Q: The target is a glutaredoxin-like protein from Agaricomycotina, possibly a single domain of it: MCRAARLPRLTLYTGPFCSLCDTAKAELAKVQLQSPFHLTLVDIHAPGAEHEKWRRLYQYDIPVLHLEGRRVMKHRVEGERLVQKLDEWRRAWEAGEVREAEVGGGVEVPEGEKKK

The starting nanobody, numbered sequentially along its chain, is: QVQLVESGGGLVQPGRSLRLSCAASGYTIENEAMAWYRQAPGKQRELVASINFIGETKYADSVKGRFTISRDNGKNTVYLQMNSLKPEDTAVYYCNVRGTEYWGQGTQVTVSS

Predicted structure:
Amino acid sequence: MCRAARLPRLTLYTGPFCSLCDTAKAELAKVQLQSPFHLTLVDIHAPGAEHEKWRRLYQYDIPVLHLEGRRVMKHRVEGERLVQKLDEWRRAWEAGEVREAEVGGGVEVPEGEKKK
Amino acid sequence: QVQLVESGGGLVQPGRSLRLSCAASGYTIENEAMAWYRQAPGKQRELVASINFIGETKYADSVKGRFTISRDNGKNTVYLQMNSLKPEDTAVYYCNVRGTEYWGQGTQVTVSS
Repeated sequence: MCRAARLPRLTLYTGPFCSLCDTAKAELAKVQLQSPFHLTLVDIHAPGAEHEKWRRLYQYDIPVLHLEGRRVMKHRVEGERLVQKLDEWRRAWEAGEVREAEVGGGVEVPEGEKKK
Repeated sequence: QVQLVESGGGLVQPGRSLRLSCAASGYTIENEAMAWYRQAPGKQRELVASINFIGETKYADSVKGRFTISRDNGKNTVYLQMNSLKPEDTAVYYCNVRGTEYWGQGTQVTVSS
């Protein structure tokens, strides 16, 4: 039985004074008109322990894009490839091949390290 | 609980204008793509206009140049300005968070002389 459709969740890790991040946002916006997604923007230089974690991981790599908690692109967003990845995710989700996972500001977790 | 509430519909003569509003609660629309759809009796729901998180827009050919979608993230609200209305614009208009099951109940727009 197919699952009801759910919006794929993207997180873009950004920072202030980042022209590549501005270009990535523009590309995401173009994709959003074509292939819908939920977007969370994370400023890695904002205060807080959670943001400090992302700053340590990505300060030399921003913009970094995650799809459903997994990094899929860095430095720039490639719009055509992103549409393809979103379509692939939606098909897998509707077929029941994707586990529900915490996304957004969460920690990148390698497969096979799930507790329990 | 997520709610989208459309308002501003009504009966108007051809050539007149209406402005629809969609107020969202229980869901922050700031980074979402938002859309207006419409459904005339006996027809499938069709996309009328969409707007992305930075405010860029896309329109169905039948409304291009006449309708303008906009957003006010501070009020968590999306608008549809409908100018030069025609009888074929008669439909129930729905607000939607693109790609989700979040829809409003709709607002009727009737364009008739």

A: All structures and changes in binding described here are predictions, not measurements.

Q: Is E56->N, in the binder's CDR2, expected to increase affinity for the target?

A: No; a large decrease is expected. E56 only grazes the target's A29, K30 and L33, yet the variant has no reliable docked position. Losing a negative charge near K30 may matter, but such light contacts hardly explain the size of the drop. The starting design remains the reference.

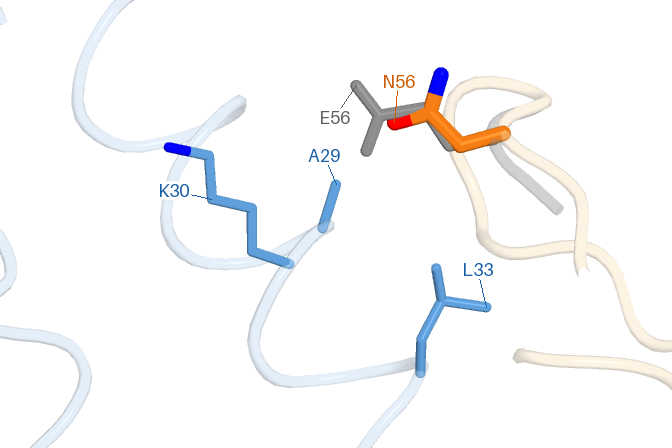
E56->N beside target A29, K30 and L33, with the old side chain gray, the new one orange and target residues blue. Each close-up shows one of several predicted models, with close polar atoms joined by dashes; the text follows the consensus of the predictions, so the two can differ.

Q: Assuming the E32->D/E56->L variant were built, would it beat the reference?

A: Probably not; it is predicted to fall far short, with no dependable placement on the target. In CDR1, E32 hydrogen-bonds to and rests against target H38. Aspartate keeps the charge with less reach, while leucine removes the charge at 56. Either could be responsible.

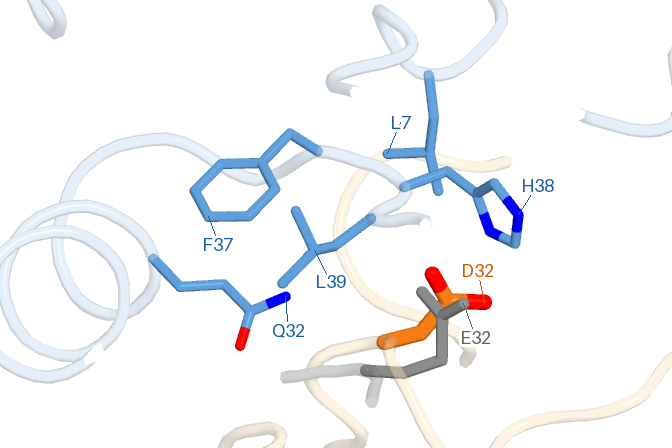
E32->D near target Q32, F37, H38 and L39.

Q: Would you expect T100->S, in CDR3, to loosen the binder's hold?

A: No, the modelled hold tightens. Serine lies against target L7 just as threonine does, and the binder's R98 gains a hydrogen bond to the backbone of target L33. Dropping threonine's methyl group may let the loop settle differently. This variant becomes the reference.

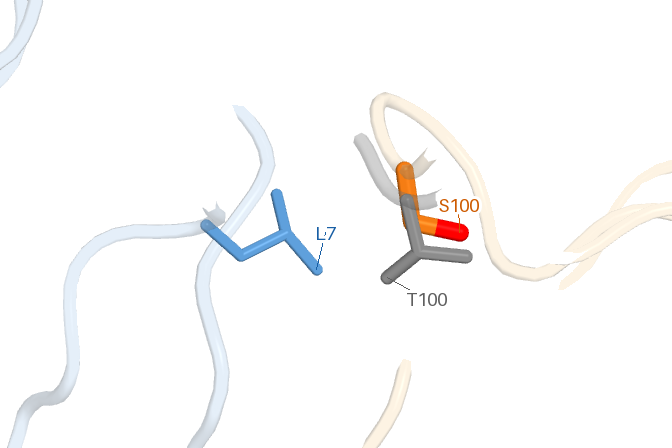
T100->S next to target L7.

Q: So if I introduce E56->N/E101->N, does binding go down?

A: Yes, predicted binding drops steeply, and the complex becomes uncertain. Both glutamates are peripheral, with E56 brushing target A29 and L33, and CDR3's E101 brushing target A4 and A5. Since E56->N alone is so costly in the starting design, the drop need not involve position 101.

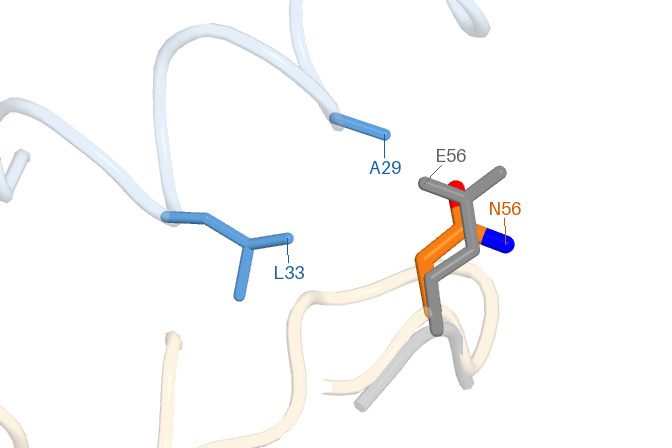
E56->N near target A29 and L33.

Q: Is F53->I/G99->Y expected to raise affinity?

A: No; a large fall is expected, with no convincing binding arrangement. F53, in CDR2, nestles among target K25, L28, A29, Q32 and L39, and its backbone hydrogen-bonds to Q32. Isoleucine is hydrophobic too, but may not cover that patch as a flat ring does. Tyrosine also adds bulk where CDR3's G99 skims target L7 and P36, so the cause is unresolved.

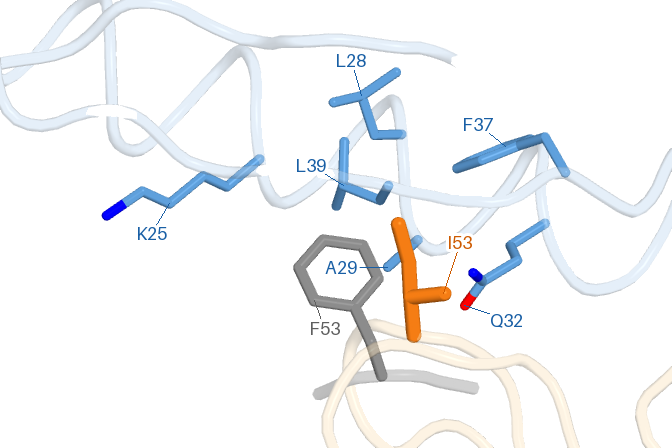
F53->I laid onto the reference pose, among target K25, L28, A29, Q32 and L39.

Q: Would an F53->N/R98->S variant outdo the reference?

A: Probably not; it ranks far lower and cannot be docked with confidence. Asparagine offers a small polar group to the largely nonpolar patch under F53. Serine is likely too short to replace R98, which lies on target P36 and bonds to the backbone of target L33. Both losses are plausible contributors.

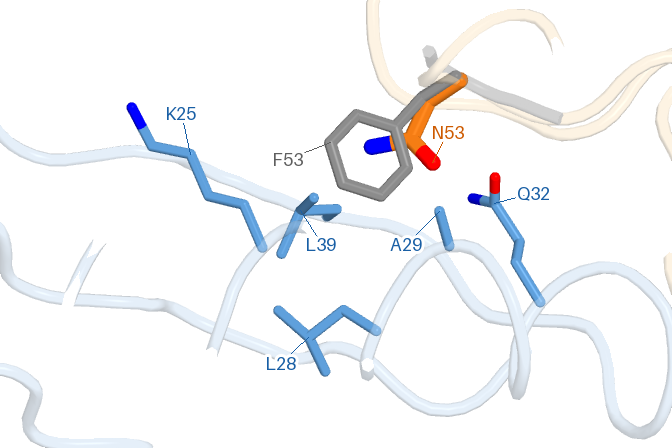
F53->N overlaid on the reference pose, with target K25, L28, A29, Q32 and L39.

Q: Would you expect N31->V/K58->L to weaken the hold?

A: Yes, it loosens in the prediction. In CDR1, valine keeps the backbone hydrogen bond to target Q32 and the contact with target L39, and adds one with L41. However, it loses asparagine's hydrogen bond to the L39 backbone. CDR2 position 58 only grazes target L33, before and after. The lost bond may outweigh the added packing, though neither substitution is tested alone.

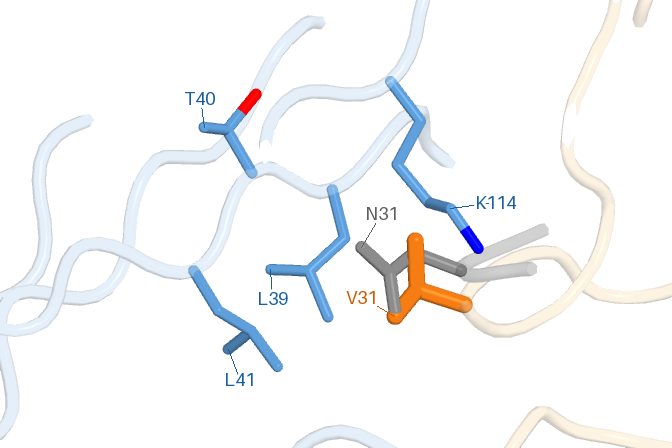
N31->V beside target L39, T40 and L41.

Q: If I introduce E56->N alone, now with S100 in place, does binding drop?

A: Yes, computed binding falls sharply. This time the binder has a defined position, and asparagine brushes target A29 and L33 just as glutamate does. The contacts do not explain the loss.

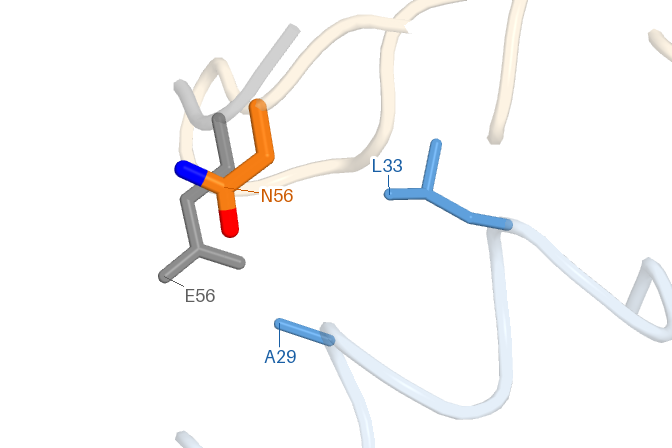
E56->N alongside target A29 and L33.

Q: Is N52->G expected to increase affinity?

A: No; a large decrease is expected, and the binder's placement becomes unreliable. N52, in CDR2, hydrogen-bonds to the backbone of target A29 and presses against A29, Q32 and L33 on a helix. Glycine has no side chain for either job, so an anchor is probably lost.

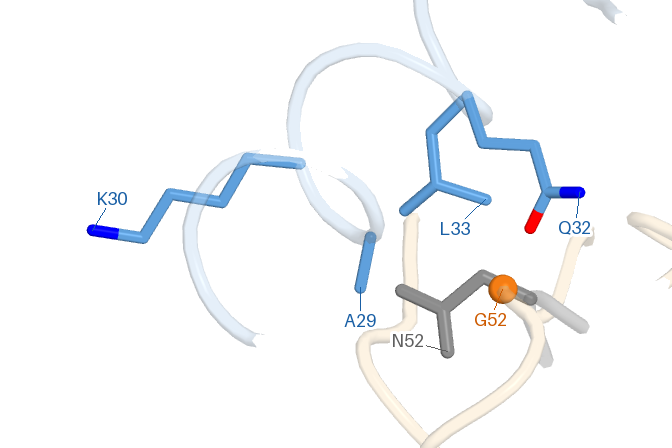
N52->G facing target A29, K30, Q32 and L33.

Q: Assuming E32->S/R98->Y were built, would it bind better than the reference?

A: Most likely, yes; it ranks plainly higher. Serine gives up the hydrogen bond to target H38 and only skims H38 and Q32. Tyrosine trades arginine's bond to the target L33 backbone for packing against L33, while still covering P36. An aromatic ring plausibly suits those nonpolar residues, but the gain belongs to the pair. Both substitutions join S100 in the new reference.

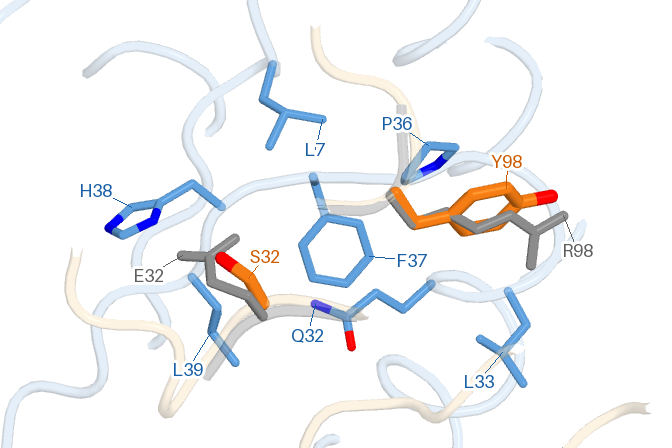
R98->Y and E32->S near target Q32, L33, P36 and H38.

Q: Would you expect N52->G to loosen the hold of this reference?

A: Yes, the modelled hold loosens, though less severely than before. Glycine loses the bond to target A29 and makes only faint contact with Q32 and L33. The binder's E56 now rests on A29, and its Y98 hydrogen-bonds to the target L33 backbone, which may partly compensate.

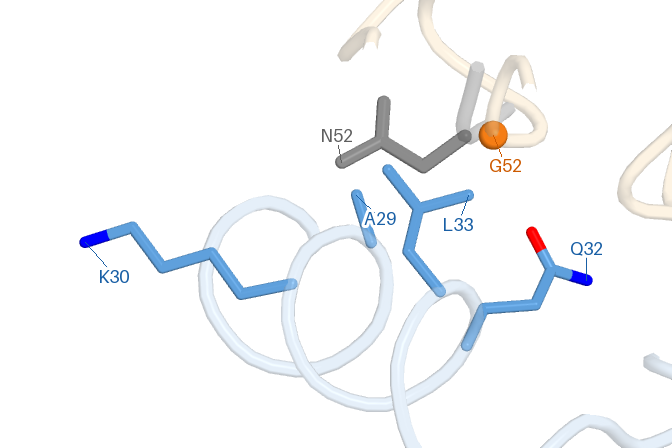
N52->G near target A29, K30, Q32 and L33.

Q: So if I introduce N52->G/E101->N, does binding go down?

A: Yes, it is predicted to drop. Position 52 again loses its bond and close packing on the target helix, while position 101 stays at the fringe of target A4 and A5. The result resembles N52->G alone, suggesting that E101->N offers no rescue.

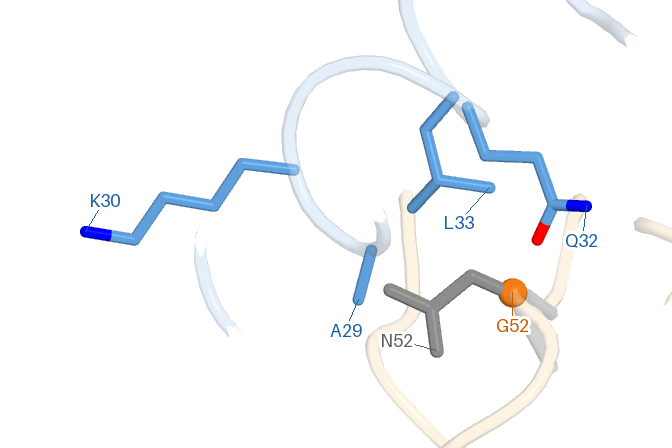
N52->G opposite target A29, K30, Q32 and L33.

Q: Is Y27->I/G99->K expected to improve affinity?

A: No; a large decrease is expected. In this reference, CDR1's Y27 hydrogen-bonds to target H38, whereas isoleucine cannot make that bond and has no lasting target contact. Lysine at 99 lies more closely on target P36 than glycine does, but adds charge and may restrict the loop. Either substitution could account for the drop.

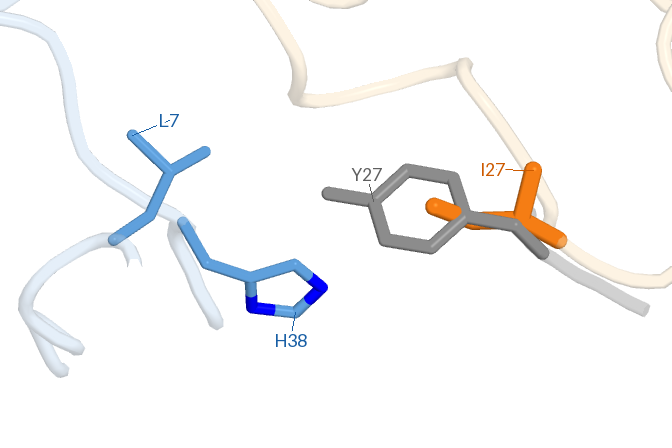
Y27->I near target L7 and H38.

Q: Would an N52->G/E56->N variant beat the reference?

A: Probably not; they are predicted to be about even. Glycine loses its grip on the helix as before, but N56, unlike the loosely placed glutamate, sits against target A29 and hydrogen-bonds to its backbone. It appears to take over the role of N52, which could explain why two substitutions that are costly separately are tolerated together. The binder's Y27 also loses its bond to target H38. The reference is unchanged.

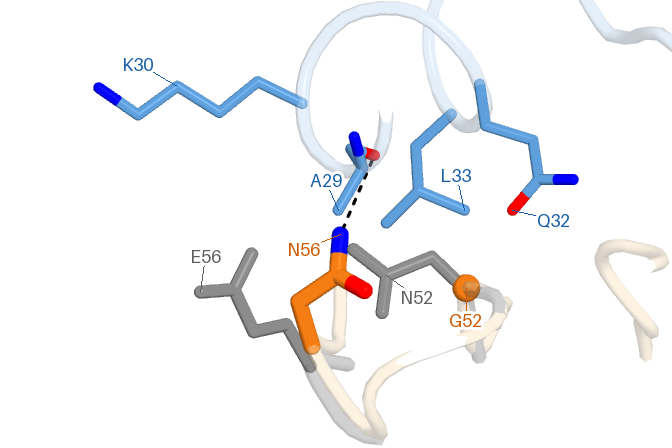
N52->G and N56 in place of E56, beside target A29, K30, Q32 and L33.

Q: Would you expect S50->M/I54->W, both in CDR2, to loosen the hold?

A: Yes, it weakens in the model, despite new contacts. Methionine packs against target L33, which serine only brushes, and tryptophan extends position 54's contact from target A29 to K25. The binder's N31 gains a backbone-to-backbone hydrogen bond with target L39, and its S32 bonds to target H38. However, Y98 loses its packing on L33, so the added bulk may displace a more useful contact.

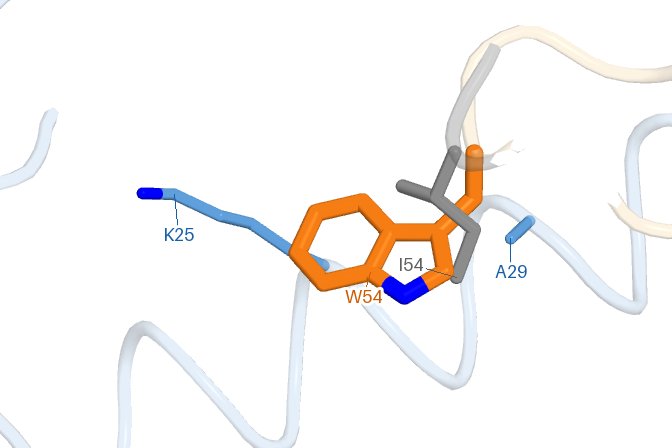
I54->W against target K25 and A29.

Q: If I introduce Y98->I, does binding go down?

A: Yes, predicted binding drops sharply. Isoleucine keeps the contact with target P36 but loses the one with L33. The binder's N52 also comes away from target Q32, and S100 from target L7, although N31 gains contact with target L41. Hydrophobicity alone seems insufficient at 98: both tyrosine and arginine can reach L33 as well as P36.

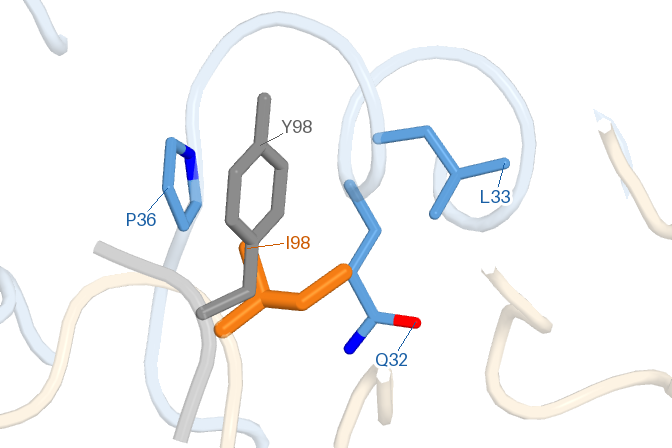
Y98->I near target Q32, L33 and P36.

Q: Which design comes out best overall?

A: The E32->S/R98->Y/T100->S variant, which has a confidently modelled interface and is predicted to bind far better than the starting design. Its sequence is: QVQLVESGGGLVQPGRSLRLSCAASGYTIENSAMAWYRQAPGKQRELVASINFIGETKYADSVKGRFTISRDNGKNTVYLQMNSLKPEDTAVYYCNVYGSEYWGQGTQVTVSS

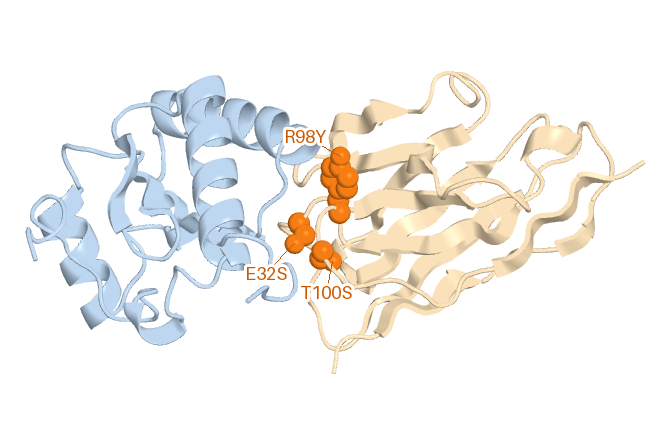
The whole final complex, with the target pale blue, the binder pale orange and the side chains that differ from the start as orange spheres.

Q: What does this target want from a binder?

A: The predictions favor close coverage of the target helix from K25 to L33 and of the neighboring P36, H38 and L39. Binder F53 supplies an aromatic ring at the center, flanked by I54 on target A29 and A33 on target Q32. An asparagine bonded to the target A29 backbone is favored, supplied by N52, or about equally well by N56 when 52 is glycine.

In CDR3, the predictions favor tyrosine at 98, spanning target L33 and P36, and a small serine at 100 against target L7. In CDR1, the best design has Y27 bonded to target H38, N31 against target L39, and serine at 32, a substitution seen only together with Y98.

They disfavor isoleucine at 98, removing N52 without a replacement, and changing E56 while N52 remains. Replacing Y27, N31, F53 or G99, or enlarging positions 50 and 54, also lowers predicted binding, though that evidence comes only from paired substitutions. Extra contacts are no guarantee of a gain here, especially when the shared coverage of target L33 and P36 is lost.